Our target is the Tol-Pal system protein TolB from Alphaproteobacteria, with this sequence: MNTGTQKVLGDFPGMTFSPRYSPDGKKLVMSLARNGNSDIYEMDLTTLKMKRLTFYEGIDTAPSYSPDGDFITFESDRSGSQKIYVMNLKTKKINRISFGKGKYATPVWSPRGDLIAFTKLLNGEFYIGVMYTDGKGERVVYKSYLVEGPSWSPNGRVIAFYNQNRLSGGKITDPKIKMVDLTGINLRELVTPSDASDPAWSGLLP

We start from this minibinder: QELLPLRFAAELKDGNFIFYIQDRYGVLHVGRLDEAKQDDPNAKIRFERYEPGGTPAVEEFDRDAPENAAFLRRVFN

This is the structural model for those sequences.
Amino acid sequence: MNTGTQKVLGDFPGMTFSPRYSPDGKKLVMSLARNGNSDIYEMDLTTLKMKRLTFYEGIDTAPSYSPDGDFITFESDRSGSQKIYVMNLKTKKINRISFGKGKYATPVWSPRGDLIAFTKLLNGEFYIGVMYTDGKGERVVYKSYLVEGPSWSPNGRVIAFYNQNRLSGGKITDPKIKMVDLTGINLRELVTPSDASDPAWSGLLP
Amino acid sequence: QELLPLRFAAELKDGNFIFYIQDRYGVLHVGRLDEAKQDDPNAKIRFERYEPGGTPAVEEFDRDAPENAAFLRRVFN
């Protein structure tokens, strides 16, 4: 009898998708909601054992592993607004690394290990930025009306991100994927299906 | 052989971690682990398995047992 009940991932309301693999592929890191708060968890893929990494009574989200697997970066509102933090996974020490004005979000560690890319909202404008992993050397790579979620190319030289326009009347248009070199030049739009073989890049698609 | 992308989601609901794993063959595995017992090496993980065209099935493992690890390697591989 091959006609039994089929269930698919979309049949389970309330699900969210934000996990990232560790560099060795043995763990996932994710944010899980709890009583109006959210915290960072690490899951062992061989057992599904969950390890709660943060214990802040607020919002911790958007975790991303360093390429050596020894750190995560994440977004937190613990300082009063969304800023970017790094946790050493061996010592559990947490350090804030973004100190500029504005709200910082969606940090992603470069595969080269030297930079963290992020989204920033400041004075009604959105920015894609990068900084060293200690927070020094922050700079803008791209500025627009609305940008979301940077992602690194596998070689660490290009950043992709979602860009949505606001039309007269306030509607948000279809997302477009833009790509820009680390220098901020060679901006281009992906008008065809992008590199779906790259998991970080496939995470940018709707 | 025709493989689909691996898809994963999780939530914490009513004191349980709930894992949603759609493997590369399109089979959905829904795992449940009691948060209060997830540090117990003998904790149970109960999976509901939903196969295209098949009857739902249930499997249960001790979380740290070799059988669970073997199952998860197949599912995530």

Every structure and binding effect I describe is a computed prediction; none has been measured.

Let's begin with Q38E. The binder's Q38 sits in a loop, where it rests against target M50 and hydrogen-bonds to its backbone. The prediction is that binding weakens relative to the starting design, which remains the current lead. E38 keeps both contacts and touches target K49, but binder D39 loses its salt bridge to that lysine. A second acid next door may disturb the existing charge pair.

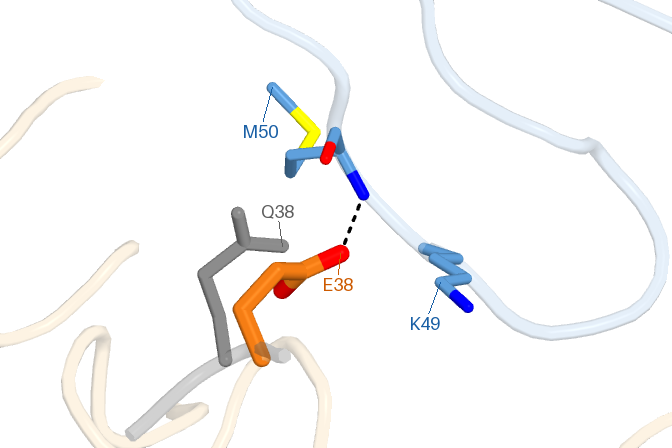
Here is Q38E beside target K49 and M50, with the old side chain gray, the new one orange and target residues blue. These views use one predicted model apiece and draw its polar contacts as dashes; only those that persist from model to model count as bonds in the text.

Now take A69R, in the binder's helix, where alanine just grazes target T46. If we make this substitution, the current lead is expected to be the better binder. The arginine does settle against T46, but binder L72 loses target T47, and binder L28 loses target L9. The added contact may cost more than it returns.

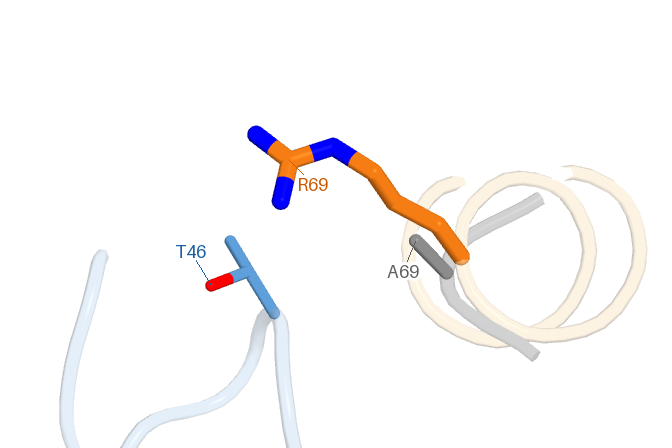
This is A69R next to target T46.

A43V changes a binder loop residue that has no lasting contact with TolB. The mutant is predicted to stick to the target better than the current lead. Valine makes no lasting contact either, so the interface doesn't explain the gain. We carry A43V forward.

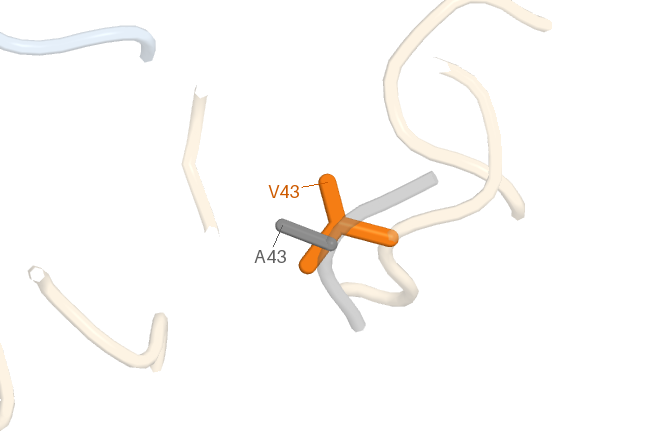
This is A43V, with no target residue near enough to draw.

On the binder's first strand, A9M replaces an alanine that brushes target M15 and T16. Against the current lead, it likely loses on computed binding. Methionine finds no stable partner, so perhaps the longer side chain fits poorly here.

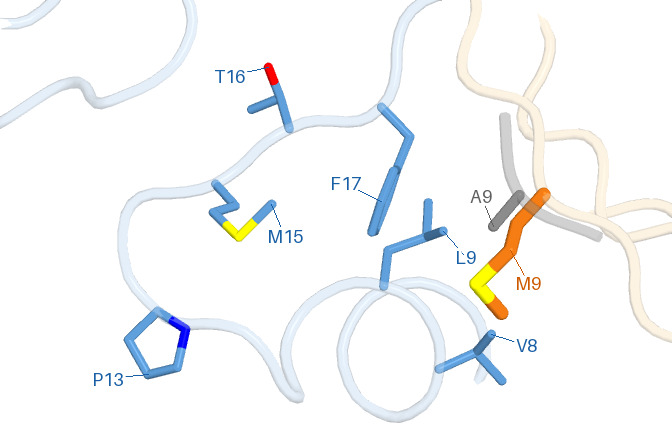
A9M appears with target V8, L9, P13, M15, T16 and F17.

On the same strand, we pair A9F with L12R. Binder A9 lightly touches target M15 and T16, while binder L12 lies against target R34. This mutant is predicted to bind far more loosely, and it has no reliable bound structure. Crowding at position 9 or repulsion between the arginines could be responsible, but we can't separate them.

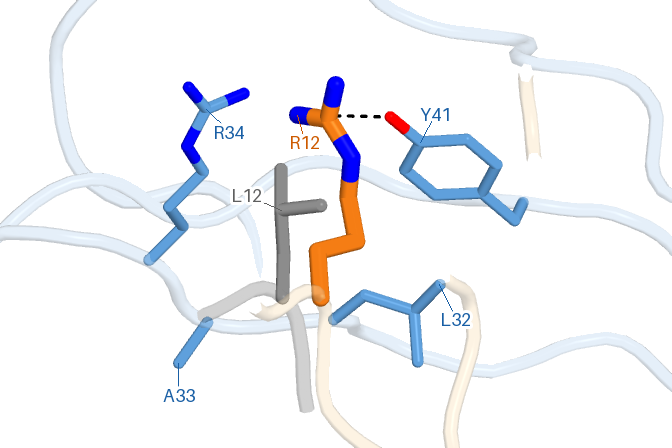
L12R is shown with target L32, A33, R34 and Y41.

What about Q38E and A69R together? Binder Q38 hydrogen-bonds to target M50, and binder A69 skims target T46. With both substitutions, the complex is expected to form far less readily. There is no trustworthy arrangement to inspect, though each was unfavorable alone and their costs may add up.

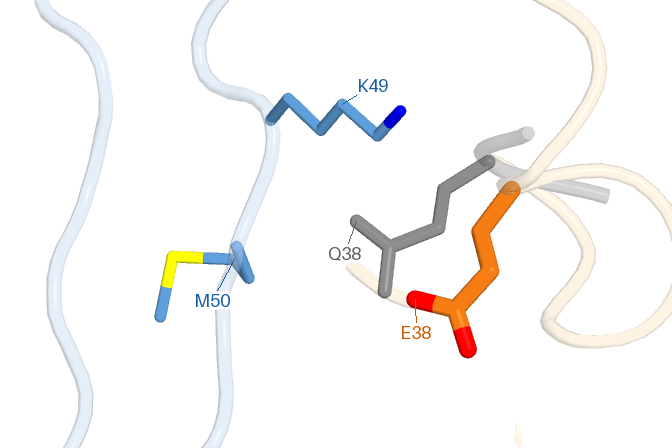
Q38E, laid onto the earlier design's pose, sits by target K49 and M50.

Y20L is on the binder's second strand, where the tyrosine leans on target F12 and P13. The computed call is greatly weakened binding relative to the current lead. The mutant can't be placed with confidence. My inference is that those target rings suit a broad aromatic face better than a branched leucine.

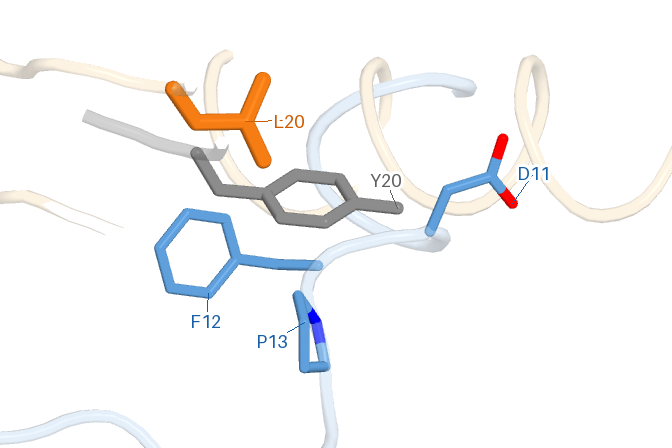
Y20L is overlaid on the earlier pose near target D11, F12 and P13.

Back in the binder's helix, N68F replaces an asparagine that only just reaches target T46 and T47. If it goes ahead, we predict that the current lead will be outperformed. F68 nestles against target T47 and L48, and binder R63 gains a hydrogen bond to the T47 backbone, although binder L28 loses target F12. The ring probably covers nonpolar surface that asparagine leaves open. N68F joins A43V.

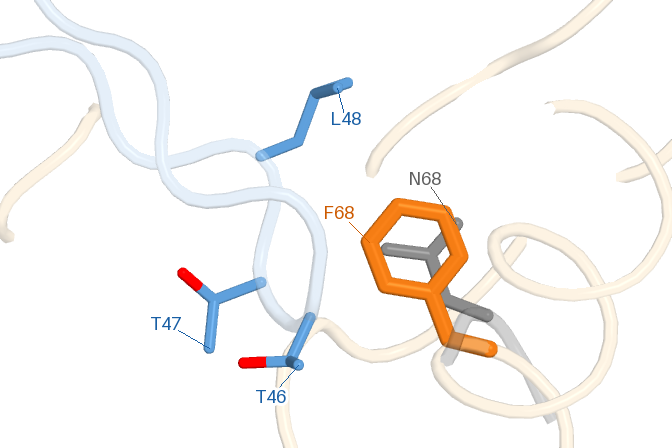
Here is N68F with target T46, T47 and L48.

Now consider F8Y with F17M. Binder F8, on the first strand, contacts target F17, L28, M30 and M43. The binder's own F17, on the second, contacts target L32, Y41 and M50. This mutant is predicted to stick far worse than the current lead. The binder shifts, and Y8 pairs backbones with target T16 but leaves target F17 and M43. Binder M17 keeps only target M50. Lost hydrophobic packing may outweigh the new backbone bonding, with either substitution potentially to blame.

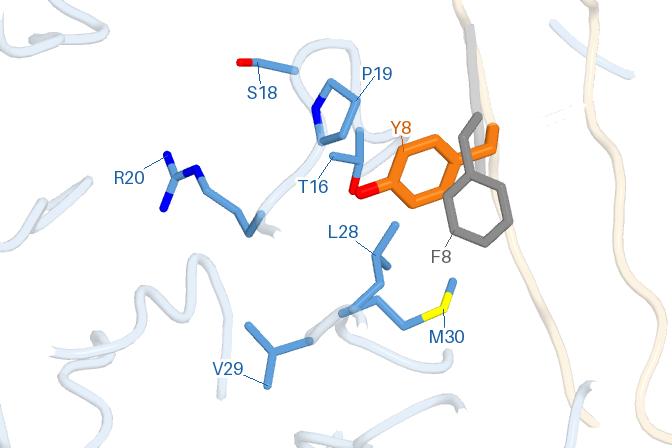
F8Y is shown among target residues including T16, P19, L28 and M30.

E11M changes a first-strand glutamate of the binder that makes glancing contact with target L32. Against the current lead, it likely loses on modelled binding. Methionine hardly touches L32 either, and the binder moves: its L6 gains target Y21 and L28, its F76 trades target M43 for L48, and its L28 loses target V8. The added hydrophobicity seems to buy nothing locally.

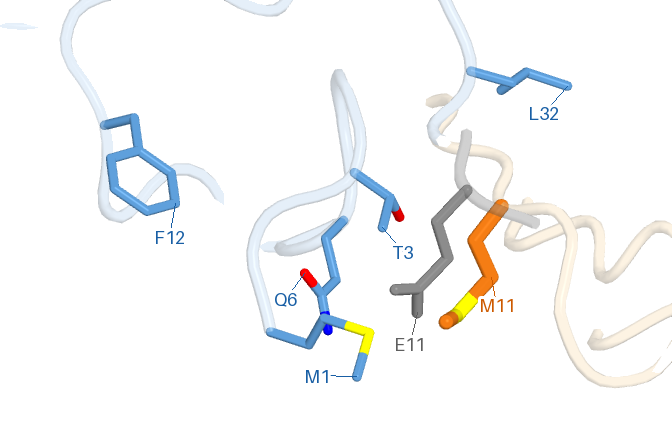
E11M appears with target M1, T3, Q6, F12 and L32.

With F68R, we revisit the binder's helix, where the ring covers target T47 and L48. The prediction is a much looser hold on the target. R68 still touches L48 and hydrogen-bonds to the backbone of target T46. However, binder F19 loses L48, and binder R63 loses its hydrogen bond to T47 and its contact with target K49. Phenylalanine beats both asparagine and arginine, suggesting a preference for a nonpolar side chain.

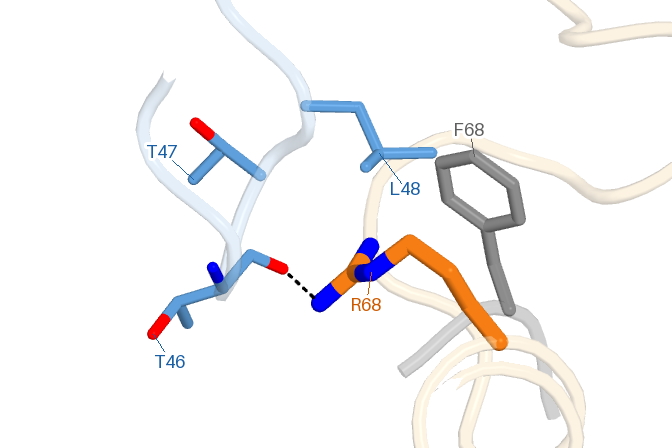
This is F68R beside target T46, T47 and L48.

Next, F17W comes with R63L. Binder F17 sits against target L32, Y41 and M50. Binder R63, on the fifth strand, touches target T47 and K49 and hydrogen-bonds to the T47 backbone. After these substitutions, the complex is predicted to form much less readily. No dependable binding mode emerges. Tryptophan may be too large, and leucine's side chain can't hydrogen-bond, but neither effect is isolated.

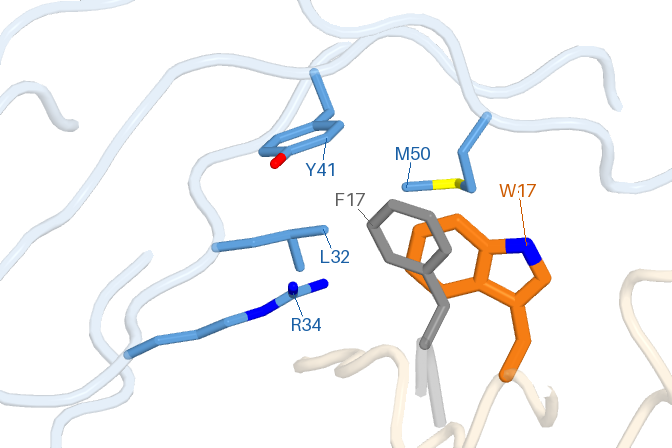
F17W is drawn with target L32, R34, Y41 and M50.

Q38L returns us to the binder's loop glutamine, which touches target M50 and bonds to its backbone. Predicted binding is sharply weakened relative to the current lead, and the mutant's placement is uncertain. Leucine lacks a polar tip, while glutamate adds a charge, so the two results suggest that this spot suits a neutral amide.

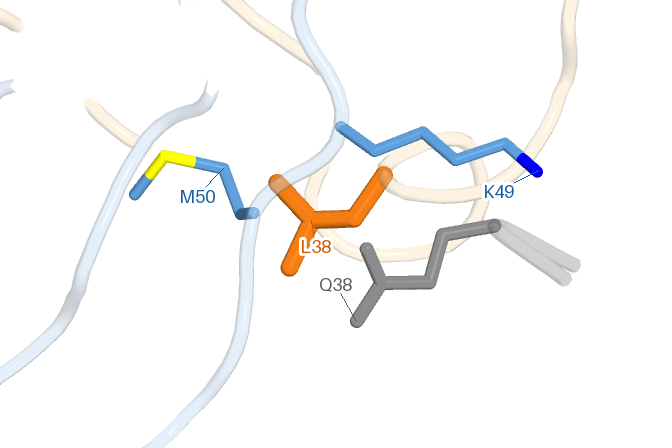
Here is Q38L by target K49 and M50.

L72K changes a leucine of the binder's helix that lies across target T46, T47 and L48. If we make it, the current lead is expected to be the better binder by far. Lysine hydrogen-bonds to the T46 backbone but gives up the packing. Binder F19 also loses target L48, and binder F76 loses target M43. As at position 68, a hydrogen bond seems a poor trade for nonpolar contact.

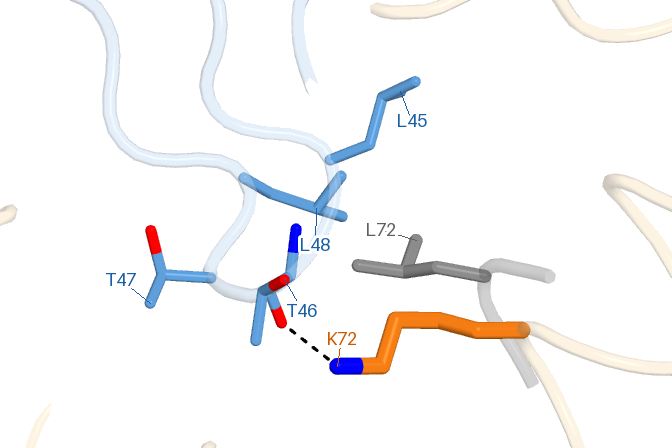
L72K is shown with target L45, T46, T47 and L48.

Now we combine L6P and R46H. Binder L6, in a loop, brushes target F17, P19 and Y21, while binder R46, on the fourth strand, has no persistent partner on TolB. This mutant is predicted to stick better than the current lead. P6 only grazes target T16 and F17, and H46 stays unengaged, but the binder repositions. Its A10 meets target L32 and pairs backbones with target A33, which binder E11 also touches. Meanwhile, binder F8 loses target L28 and M43, and binder F19 loses target L48. Proline might favor this arrangement by stiffening the loop, though we can't credit either substitution alone. Both are carried forward.

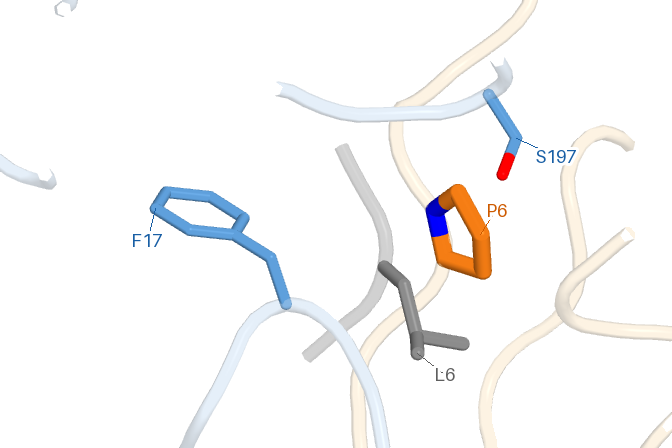
L6P appears near target F17 and S197, with the old binder laid onto the new pose.

F17G changes the binder's second-strand ring that meets target L32, Y41 and M50. Against the current lead, it likely loses heavily on predicted binding. We get no convincing complex. Glycine removes the whole side chain, presumably leaving that patch bare, and may also loosen the strand.

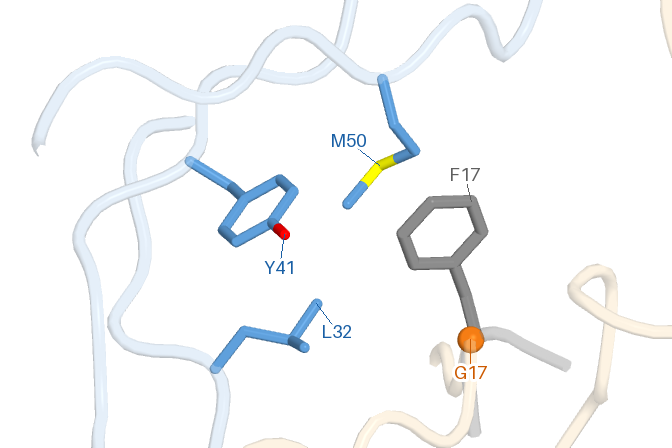
F17G is superimposed on the earlier pose beside target L32, Y41 and M50.

R7T is on the binder's first strand, where arginine lies along target M15 and F17. The mutant is predicted to bind about as tightly as the current lead. Threonine keeps the F17 contact and drops M15, which suggests that arginine's reach and charge matter little here. The current lead stays, with R7.

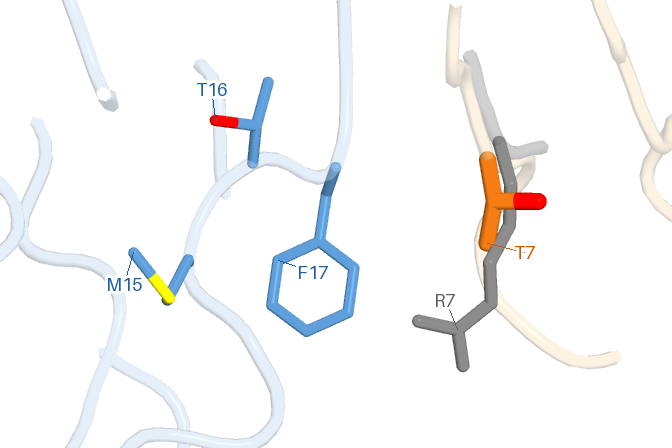
This is R7T with target M15, T16 and F17.

F19Y adds a hydroxyl to a second-strand ring of the binder that contacts target M30, M43 and M50. With it, the complex is expected to form far less readily. Y19 trades target M30 for L48 and hydrogen-bonds to the L48 backbone. The binder shifts, and its F8 regains target L28 and M43, but its A9 loses target F12, and its A10 leaves target L32 and A33 to pair with T16. Satisfying the hydroxyl may pull the binder out of a better alignment.

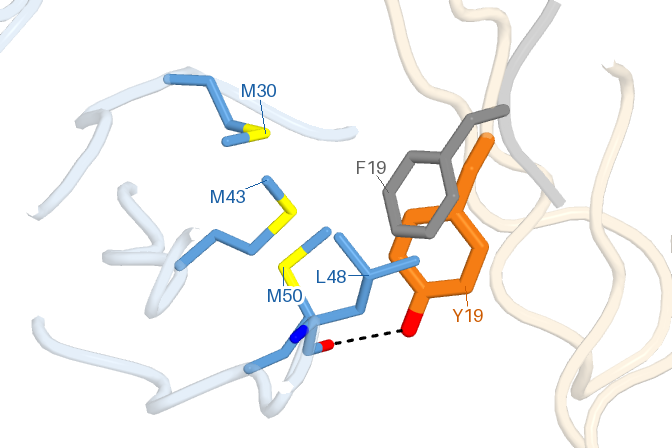
F19Y is drawn with target M30, M43, L48 and M50.

The best design overall therefore carries L6P, A43V, R46H and N68F. Its complex is modelled with confidence, and it is predicted to bind far better than the starting design. Here is its sequence: QELLPPRFAAELKDGNFIFYIQDRYGVLHVGRLDEAKQDDPNVKIHFERYEPGGTPAVEEFDRDAPEFAAFLRRVFN

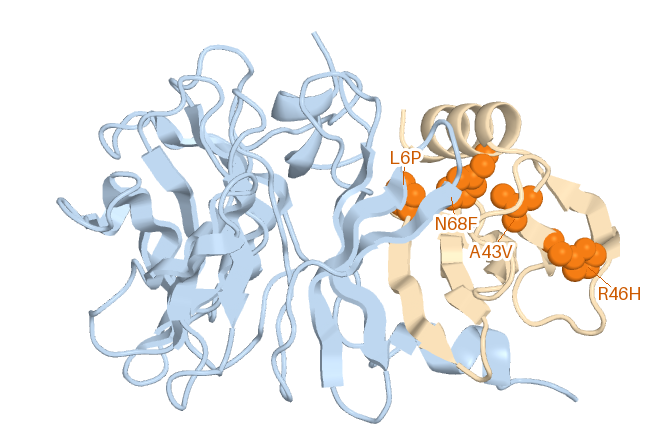
The whole complex shows TolB in pale blue and the binder in pale orange, with side chains that differ from the start as orange spheres.

So what does TolB want from a binder? The predictions favor nonpolar coverage with a few well-placed polar contacts. They favor phenylalanine at binder position 17, against target L32, Y41 and M50, and at 19, against target M30, M43 and M50. They prefer tyrosine to leucine at 20, beside target F12. In the binder's helix they favor F68, which ends up on target M43, L45 and L48, and a nonpolar L72, which ends up on target L28. Binder V43 also reaches target L48 in this complex.

Around that core, the favored design keeps a neutral Q38 bonded to the backbone of target M50, and D39 paired with target K49. Its first strand makes backbone hydrogen bonds, from F8 to target T16 and from A10 and L12 to target A33, while position 7 tolerates threonine.

The predictions argue against enlarging binder A9, removing the ring at 17, adding a hydroxyl at 19, or putting positive charges at 68, 69 or 72. And they suggest that we judge any new hydrogen bond by the packing it displaces.